The starting design is an 83-residue minibinder that lays two helices across its target, a PAS domain-containing protein from Flavobacterium.

Target sequence: MDEFSGYFSDSDDSMESDDHTSLIKEEYFSKLIEFIPAAIYTCDSKGIITYYNRAATTFWSTKPEIGKDFYYKGLKTYTTDGILLPMNETPMAKVLKHARVFTDDLIIENTQGMRFCITSRPKPIFNTLGKLIGALNLCIDVSKYYKKDSN

Starting binder: EEEEEEEIEEEIEEAEEELETLRETKAQVDEQFEEFAKNNDDPELVAETKQNVSFIKGLLEEIMDKLTEIIEKLEEELEEREQ

Predicted structure:
Amino acid sequence: MDEFSGYFSDSDDSMESDDHTSLIKEEYFSKLIEFIPAAIYTCDSKGIITYYNRAATTFWSTKPEIGKDFYYKGLKTYTTDGILLPMNETPMAKVLKHARVFTDDLIIENTQGMRFCITSRPKPIFNTLGKLIGALNLCIDVSKYYKKDSN
Amino acid sequence: EEEEEEEIEEEIEEAEEELETLRETKAQVDEQFEEFAKNNDDPELVAETKQNVSFIKGLLEEIMDKLTEIIEKLEEELEEREQ
Repeated sequence: MDEFSGYFSDSDDSMESDDHTSLIKEEYFSKLIEFIPAAIYTCDSKGIITYYNRAATTFWSTKPEIGKDFYYKGLKTYTTDGILLPMNETPMAKVLKHARVFTDDLIIENTQGMRFCITSRPKPIFNTLGKLIGALNLCIDVSKYYKKDSN
Repeated sequence: EEEEEEEIEEEIEEAEEELETLRETKAQVDEQFEEFAKNNDDPELVAETKQNVSFIKGLLEEIMDKLTEIIEKLEEELEEREQ
């Protein structure tokens, strides 16, 4: 059972706690997620970006506009065999459609034609009533370390 | 062939360096939580923070697991080429 459902709730991040407590909790985790060496981004149930860390910007080549752009803006996706993946067959699309975890390795291509082999591990986000409100995607760029599993 | 082996060795070294960095980060997360918990006696806040720590450590572990898998595949490829 994933304890993930409440982590990225719709609720405001405004604080009611002591300044000392707030600084440790909010500032530390914000910085940690921002600098994790794997792309992390979230979207709402319609696929519109709500947050992304520094590593995620490398994959898009241009920064998506939070609250406006879809997570797939300017990207093409392919299976590791090089077959074009329709947008509705990507792991993230499946999570948003089925409200459960889907994981796969795939190739993404940005608008400049650069390709990255990634492991995509999107996870659904639920509110306290159990309703799907979005998803978090953890994308690990394995291009540098992974000369294709062929041969 | 020898150039390919050198590239594979470099890729292994880079992945191992990243893996070590992630181990250090995970340890730092534990240290930061322990310090936070010592200085806070609000049980609801400590429990919420522990849940966030567990989530972040899980993300780090997923990355580390994938890097370990990659290193193993590269080491197998290197052994095959050295035969």

The binder's second helix supplies most of the interface. Its Phe55, Ile56 and Ile63 cover hydrophobic parts of the target's helices and strands, while its Glu62 and Lys66 form salt bridges with target Lys123 and Asp105. The first helix runs alongside, from target Tyr145 to Thr21. All structures and binding effects here are computational predictions, not experimental measurements.

## Round 1: Positions 40 and 56

What happens when binder asparagine 40 changes to histidine and isoleucine 56 to valine? Predicted affinity stays about level, and the starting design remains the running best.

His40, in the binder's loop, gains a contact with target Thr21. The shorter Val56 keeps target Phe29 and Leu32 but loses Ile33, so gain and loss may offset each other.

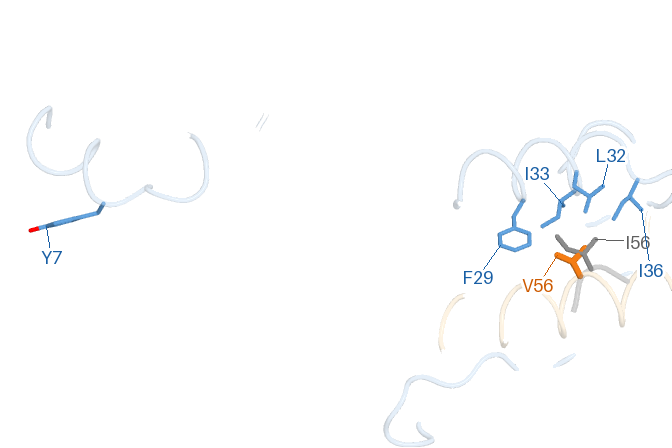
Isoleucine 56 to valine near target Phe29, Leu32 and Ile33, with the old side chain gray, the new one orange and target residues blue. Here and below, any dashes link polar atoms that lie close in one sampled model; the discussion ignores those that don't recur across predictions.

## Round 2: Positions 45 and 70

What follows from changing leucine 45 to alanine and isoleucine 70 to valine? The score hardly moves, and neither substitution is kept.

Both trim the second helix. Ala45 gives up a faint contact with target Lys25, while Val70 loses target Val142 and only grazes Tyr145. These outlying contacts appear to tolerate some loss.

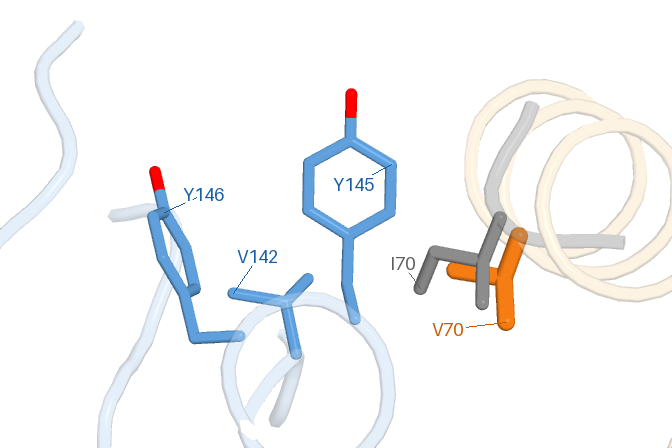
Isoleucine 70 to valine beside target Val142 and Tyr145.

## Round 3: Position 53

How does valine 53 to alanine fare? It is predicted to improve binding and enters the running best.

Both side chains rest against target Phe29 from the second helix, so the contacts do not explain the gain. Alanine's greater preference for helices may contribute.

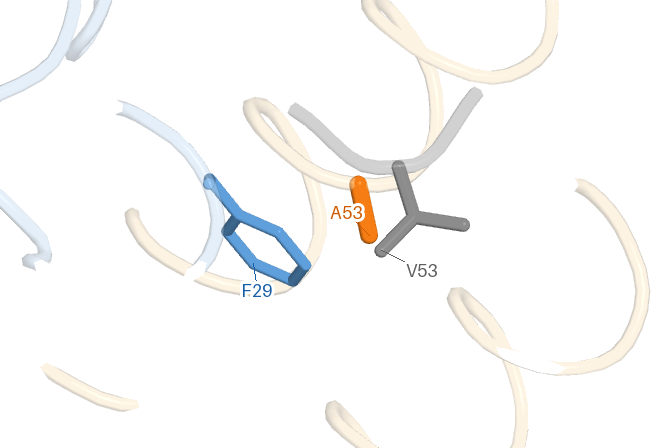
Valine 53 to alanine beside target Phe29.

## Round 4: Positions 55 and 74

What about phenylalanine 55 to methionine with leucine 74 to valine? Predicted affinity decreases sharply, and both are discarded.

In the running best, binder Phe55 meets target Tyr7, Leu23 and Leu136, whereas flexible Met55 merely brushes the last of these. Val74 loses target Tyr145, and the binder shifts. Losing the broad ring is a plausible cause, but neither substitution is tested alone.

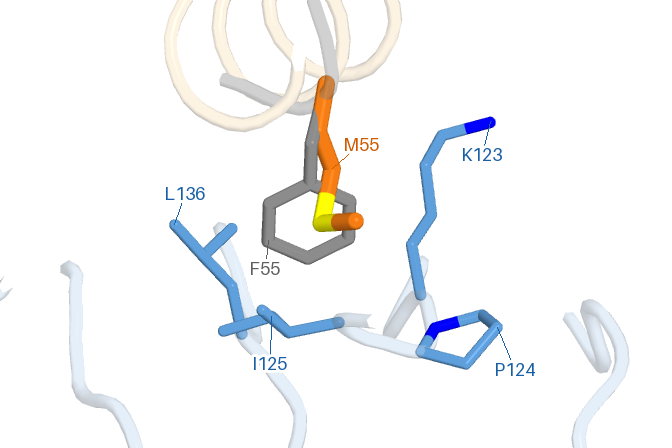
Phenylalanine 55 to methionine near target Leu136, with the old binder laid onto the new pose.

## Round 5: Positions 49 and 52

Does changing threonine 49 to valine and asparagine 52 to glycine matter? By the model, the variant is about as likely to bind, so the running best stands.

Binder residue 49 switches from target Phe29 to Tyr28. Gly52 loses asparagine's contact with target Ile24 and hydrogen bond to Glu26. New packing elsewhere, including binder Val29 against target Leu32, may compensate.

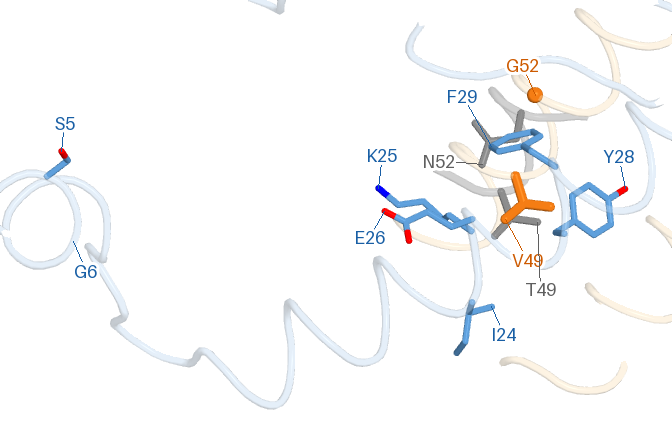
Asparagine 52 to glycine and threonine 49 to valine near target Glu26, Tyr28 and Phe29.

## Round 6: Positions 11, 40, 48 and 66

What comes of glutamate 11 to leucine, asparagine 40 to lysine, glutamate 48 to phenylalanine and lysine 66 to glutamate? The combination is superior by the score, and all four carry forward.

Phe48 replaces a negative charge near target Glu26 with a ring against target Tyr7 and Lys25. Glu66 trades a salt bridge with target Asp105 for one with Arg121, although Asp105 remains close and could repel it. Leu11 keeps the contact with target Tyr145, and Lys40 finds no steady partner. The binder also shifts, and no single substitution can be credited.

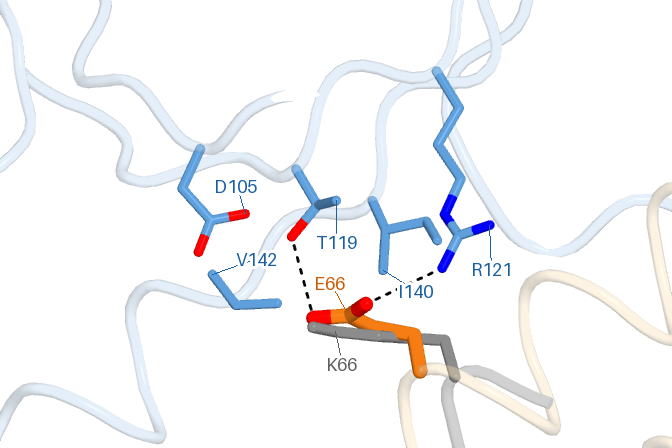
Lysine 66 to glutamate among target Asp105, Thr119 and Arg121.

## Round 7: Positions 32 and 56

How does the design respond to glutamine 32 to phenylalanine and isoleucine 56 to valine? Predicted affinity increases, making this the running best.

On the first helix, Gln32 touches only target Phe35, while Phe32 also reaches target Tyr28, Lys31 and Leu32. Val56 retains isoleucine's partners. A ring seems well suited to this largely hydrophobic helix face, though its effect is not isolated.

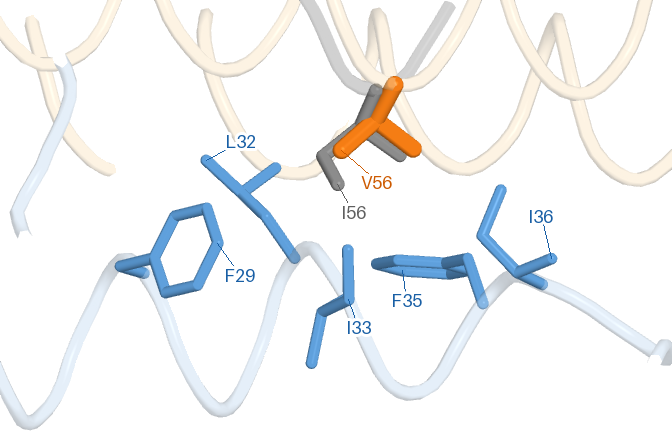
Isoleucine 56 to valine beside target Leu32, Ile33 and Ile36.

## Round 8: Positions 52 and 59

What is the effect of asparagine 52 to glycine with leucine 59 to lysine? The design is more likely to bind, by the model, and both are kept.

Gly52 loses target Phe29 and only skims Phe4 and Leu32. Lys59 keeps target Ile36, loses Leu138 and brings a like charge near Lys123. These local changes do not explain the gain. However, binder Phe48 now reaches target Glu3 and Phe4, perhaps because glycine leaves room.

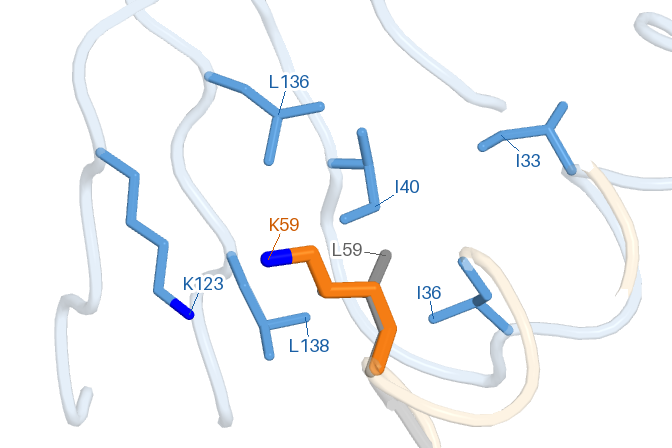
Leucine 59 to lysine near target Ile36, Lys123 and Leu138.

## Round 9: Positions 15 and 36

Where do alanine 15 to tyrosine and phenylalanine 36 to methionine lead? The pair is far inferior by the score and is dropped.

Beforehand, Ala15 sits against target Tyr145, and Phe36 against target Ile24 and Tyr28. The variant cannot be placed reliably, so its contacts are unknown. Tyrosine may be too bulky for alanine's space on the first helix.

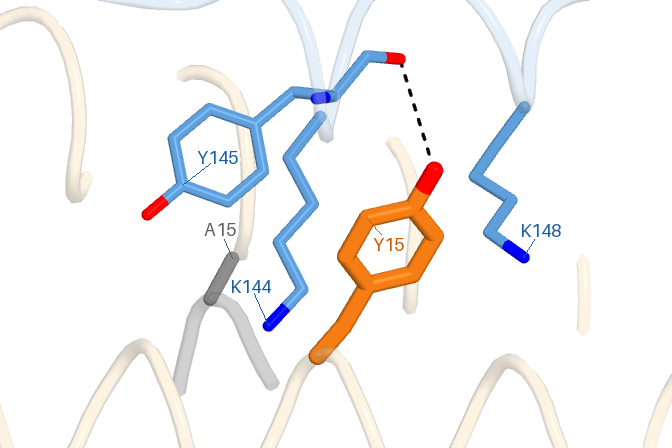
Alanine 15 to tyrosine near target Lys144 and Tyr145.

## Round 10: Positions 28 and 36

What if glutamine 28 changes to aspartate and phenylalanine 36 to valine? Together they are predicted to improve binding, and they join the running best.

Asp28, like glutamine, only grazes target Phe35. Val36 keeps target Tyr28 but releases Ile24. Meanwhile, binder Asp42 gains a hydrogen bond to target Thr21, and binder Leu45 meets target Tyr28. A smaller residue 36 may let the neighboring loop settle closer.

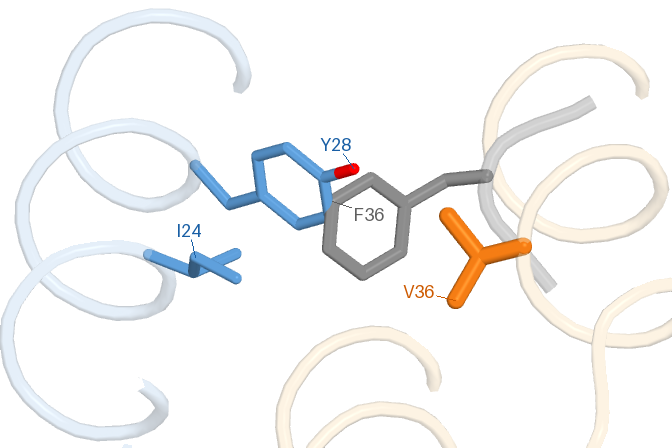
Phenylalanine 36 to valine near target Ile24 and Tyr28.

## Round 11: Positions 48, 51, 62 and 66

How do phenylalanine 48 to tyrosine, glutamine 51 to phenylalanine, glutamate 62 to aspartate and glutamate 66 to lysine fare? Predicted affinity decreases greatly, and none is kept.

No dependable pose emerges, but the earlier contacts suggest reasons. Tyr48 adds a hydroxyl to a ring surrounded by target residues including Phe4, Tyr7 and Phe29. Phe51 cannot reproduce glutamine's hydrogen bonds to the backbone of target Glu3 and Phe4. Asp62 shortens one partner of target Arg121, and Lys66 reverses the charge of another.

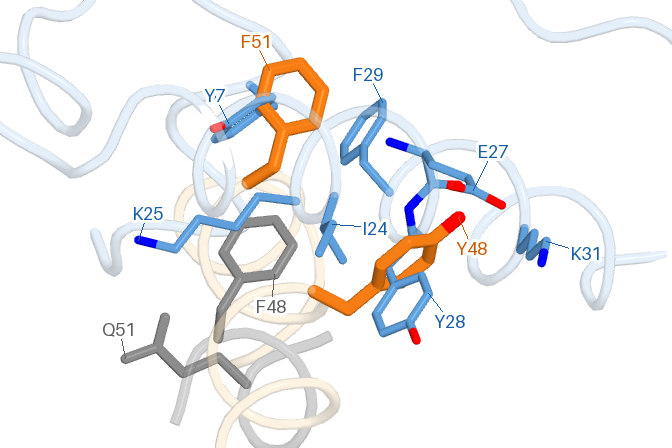
Phenylalanine 48 to tyrosine and glutamine 51 to phenylalanine, laid onto the earlier pose near target Tyr7, Lys25 and Phe29.

## Round 12: Positions 32 and 44

What results from phenylalanine 32 to leucine and glutamate 44 to valine? By the model, this variant is much less likely to bind, leaving the running best unchanged.

Leucine removes the ring lying among target Tyr28, Lys31, Leu32 and Phe35, and valine cannot form glutamate's salt bridge with target Lys25. Either loss could matter, and the variant's placement is too uncertain to read new contacts.

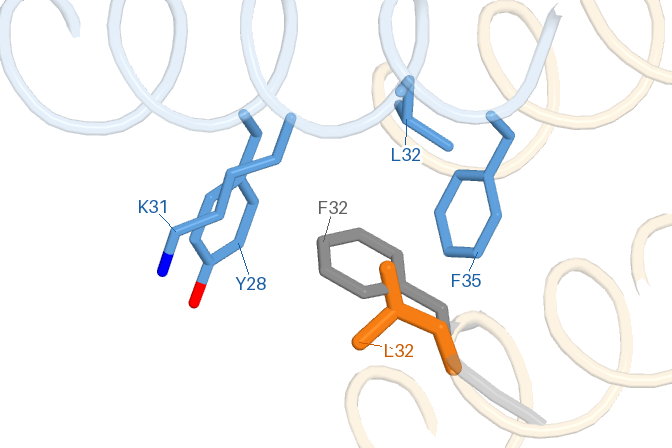
Phenylalanine 32 to leucine, laid onto the earlier pose beside target Tyr28, Leu32 and Phe35.

## Round 13: Positions 48 and 66

What do phenylalanine 48 to leucine and glutamate 66 to proline do? They are predicted to impair binding and are set aside.

Leu48 keeps only target Lys25, losing Glu3, Phe4, Tyr7 and Phe29. Pro66 still touches target Ile140 but loses Thr119 and the salt bridge with Arg121. Proline, which lacks a backbone amide hydrogen, may also disturb the second helix.

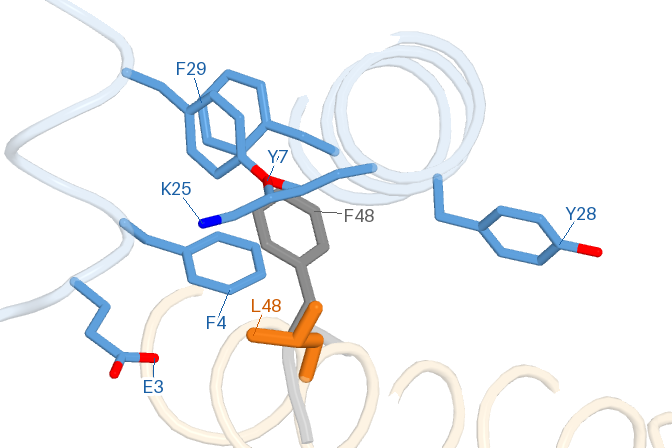
Phenylalanine 48 to leucine near target Phe4, Tyr7, Lys25 and Phe29.

## Round 14: Positions 28, 44, 63 and 74

How about aspartate 28 to glutamate, glutamate 44 to asparagine, isoleucine 63 to arginine and leucine 74 to serine? By the score, the result is greatly inferior, and the running best holds.

The model finds no trustworthy placement. Arg63 puts a long, charged side chain where isoleucine fits against target Pro37, Ala38 and Ile140, a likely mismatch. Asn44 removes the charge paired with target Lys25. Binder residues 28 and 74 have only marginal contacts beforehand.

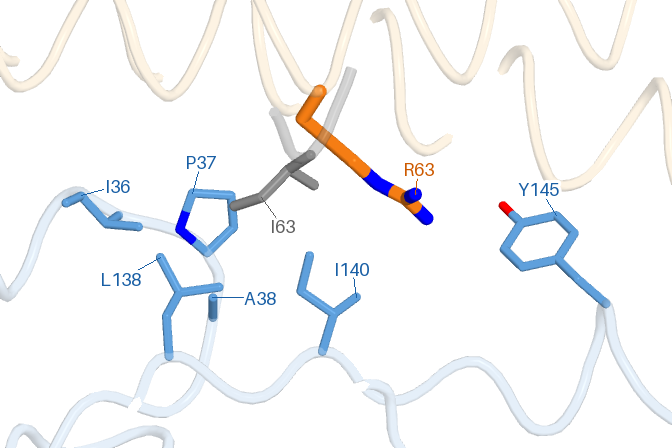
Isoleucine 63 to arginine near target Pro37, Ala38 and Ile140.

## Round 15: Position 62

What does glutamate 62 to aspartate do alone? Predicted affinity is essentially unchanged, and glutamate stays.

The shorter acid keeps its salt bridge with target Arg121 but loses Lys123 and Leu138. Pairing with the arginine may therefore suffice, and this substitution alone is unlikely to explain round 11.

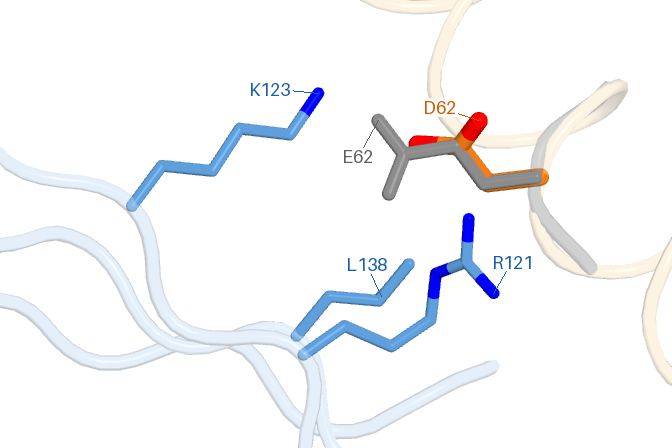
Glutamate 62 to aspartate near target Arg121, Lys123 and Leu138.

## Round 16: Positions 55, 60, 62 and 70

What follows from phenylalanine 55 to proline, leucine 60 to histidine, glutamate 62 to glutamine and isoleucine 70 to leucine? The set is predicted to impair binding severely and is rejected.

No reliable complex is obtained. Pro55 removes the ring contacting target Phe4, Phe8, Ile33 and Leu136, and may kink the second helix. Neutral Gln62 cannot form salt bridges. His60 adds polarity near target Ile36, and Leu70 reshapes a side chain facing target Val142 and Tyr145. Their contributions cannot be separated.

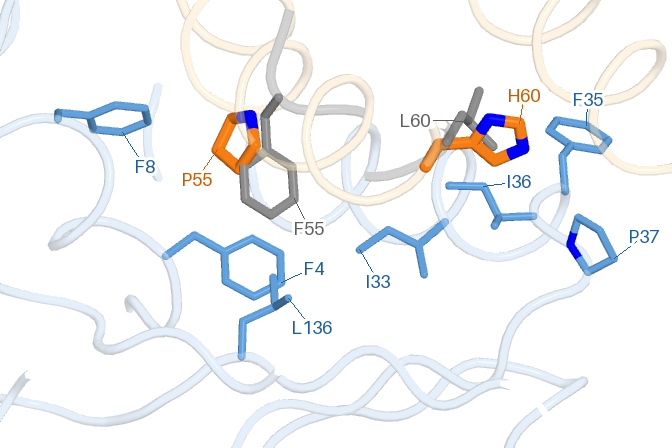
Phenylalanine 55 to proline and leucine 60 to histidine near target Phe4, Phe8, Ile36 and Leu136.

## What this target wants

The overall best is the design from round 10, far superior to the start by the score and with a confidently predicted interface.

Final binder: EEEEEEEIEELIEEAEEELETLRETKADVDEFFEEVAKNKDDPELVAFTKQGASFVKGKLEEIMDELTEIIEKLEEELEEREQ

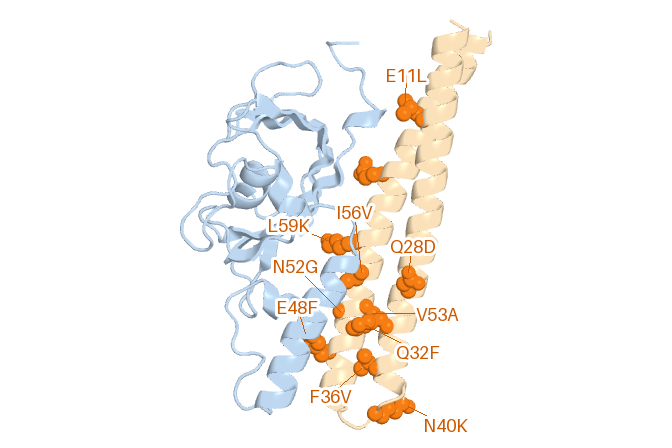
The final complex, with the target pale blue, the binder pale orange and side chains that differ from the start as orange spheres.

The predictions favor phenylalanine at binder positions 32, 48 and 55. The first covers the target helix from Tyr28 to Phe35, the second lies among target Phe4, Tyr7 and Phe29, and the third spans target Phe8 and Leu136. They also favor aliphatic side chains at binder positions 56 and 63, with either valine or isoleucine serving at 56.

Around this hydrophobic center, the preferred design has acids at binder positions 62 and 66 facing target Arg121, and another at 44 facing target Lys25. Binder Gln51 hydrogen-bonds to the target's backbone. Small residues accompany these at binder positions 15, 36, 52 and 53, although only alanine 53 shows a predicted benefit in isolation.

The predictions disfavor combinations that remove the rings at 32, 48 or 55, add bulk at 15, place a positive charge at 63 or put proline in the second helix.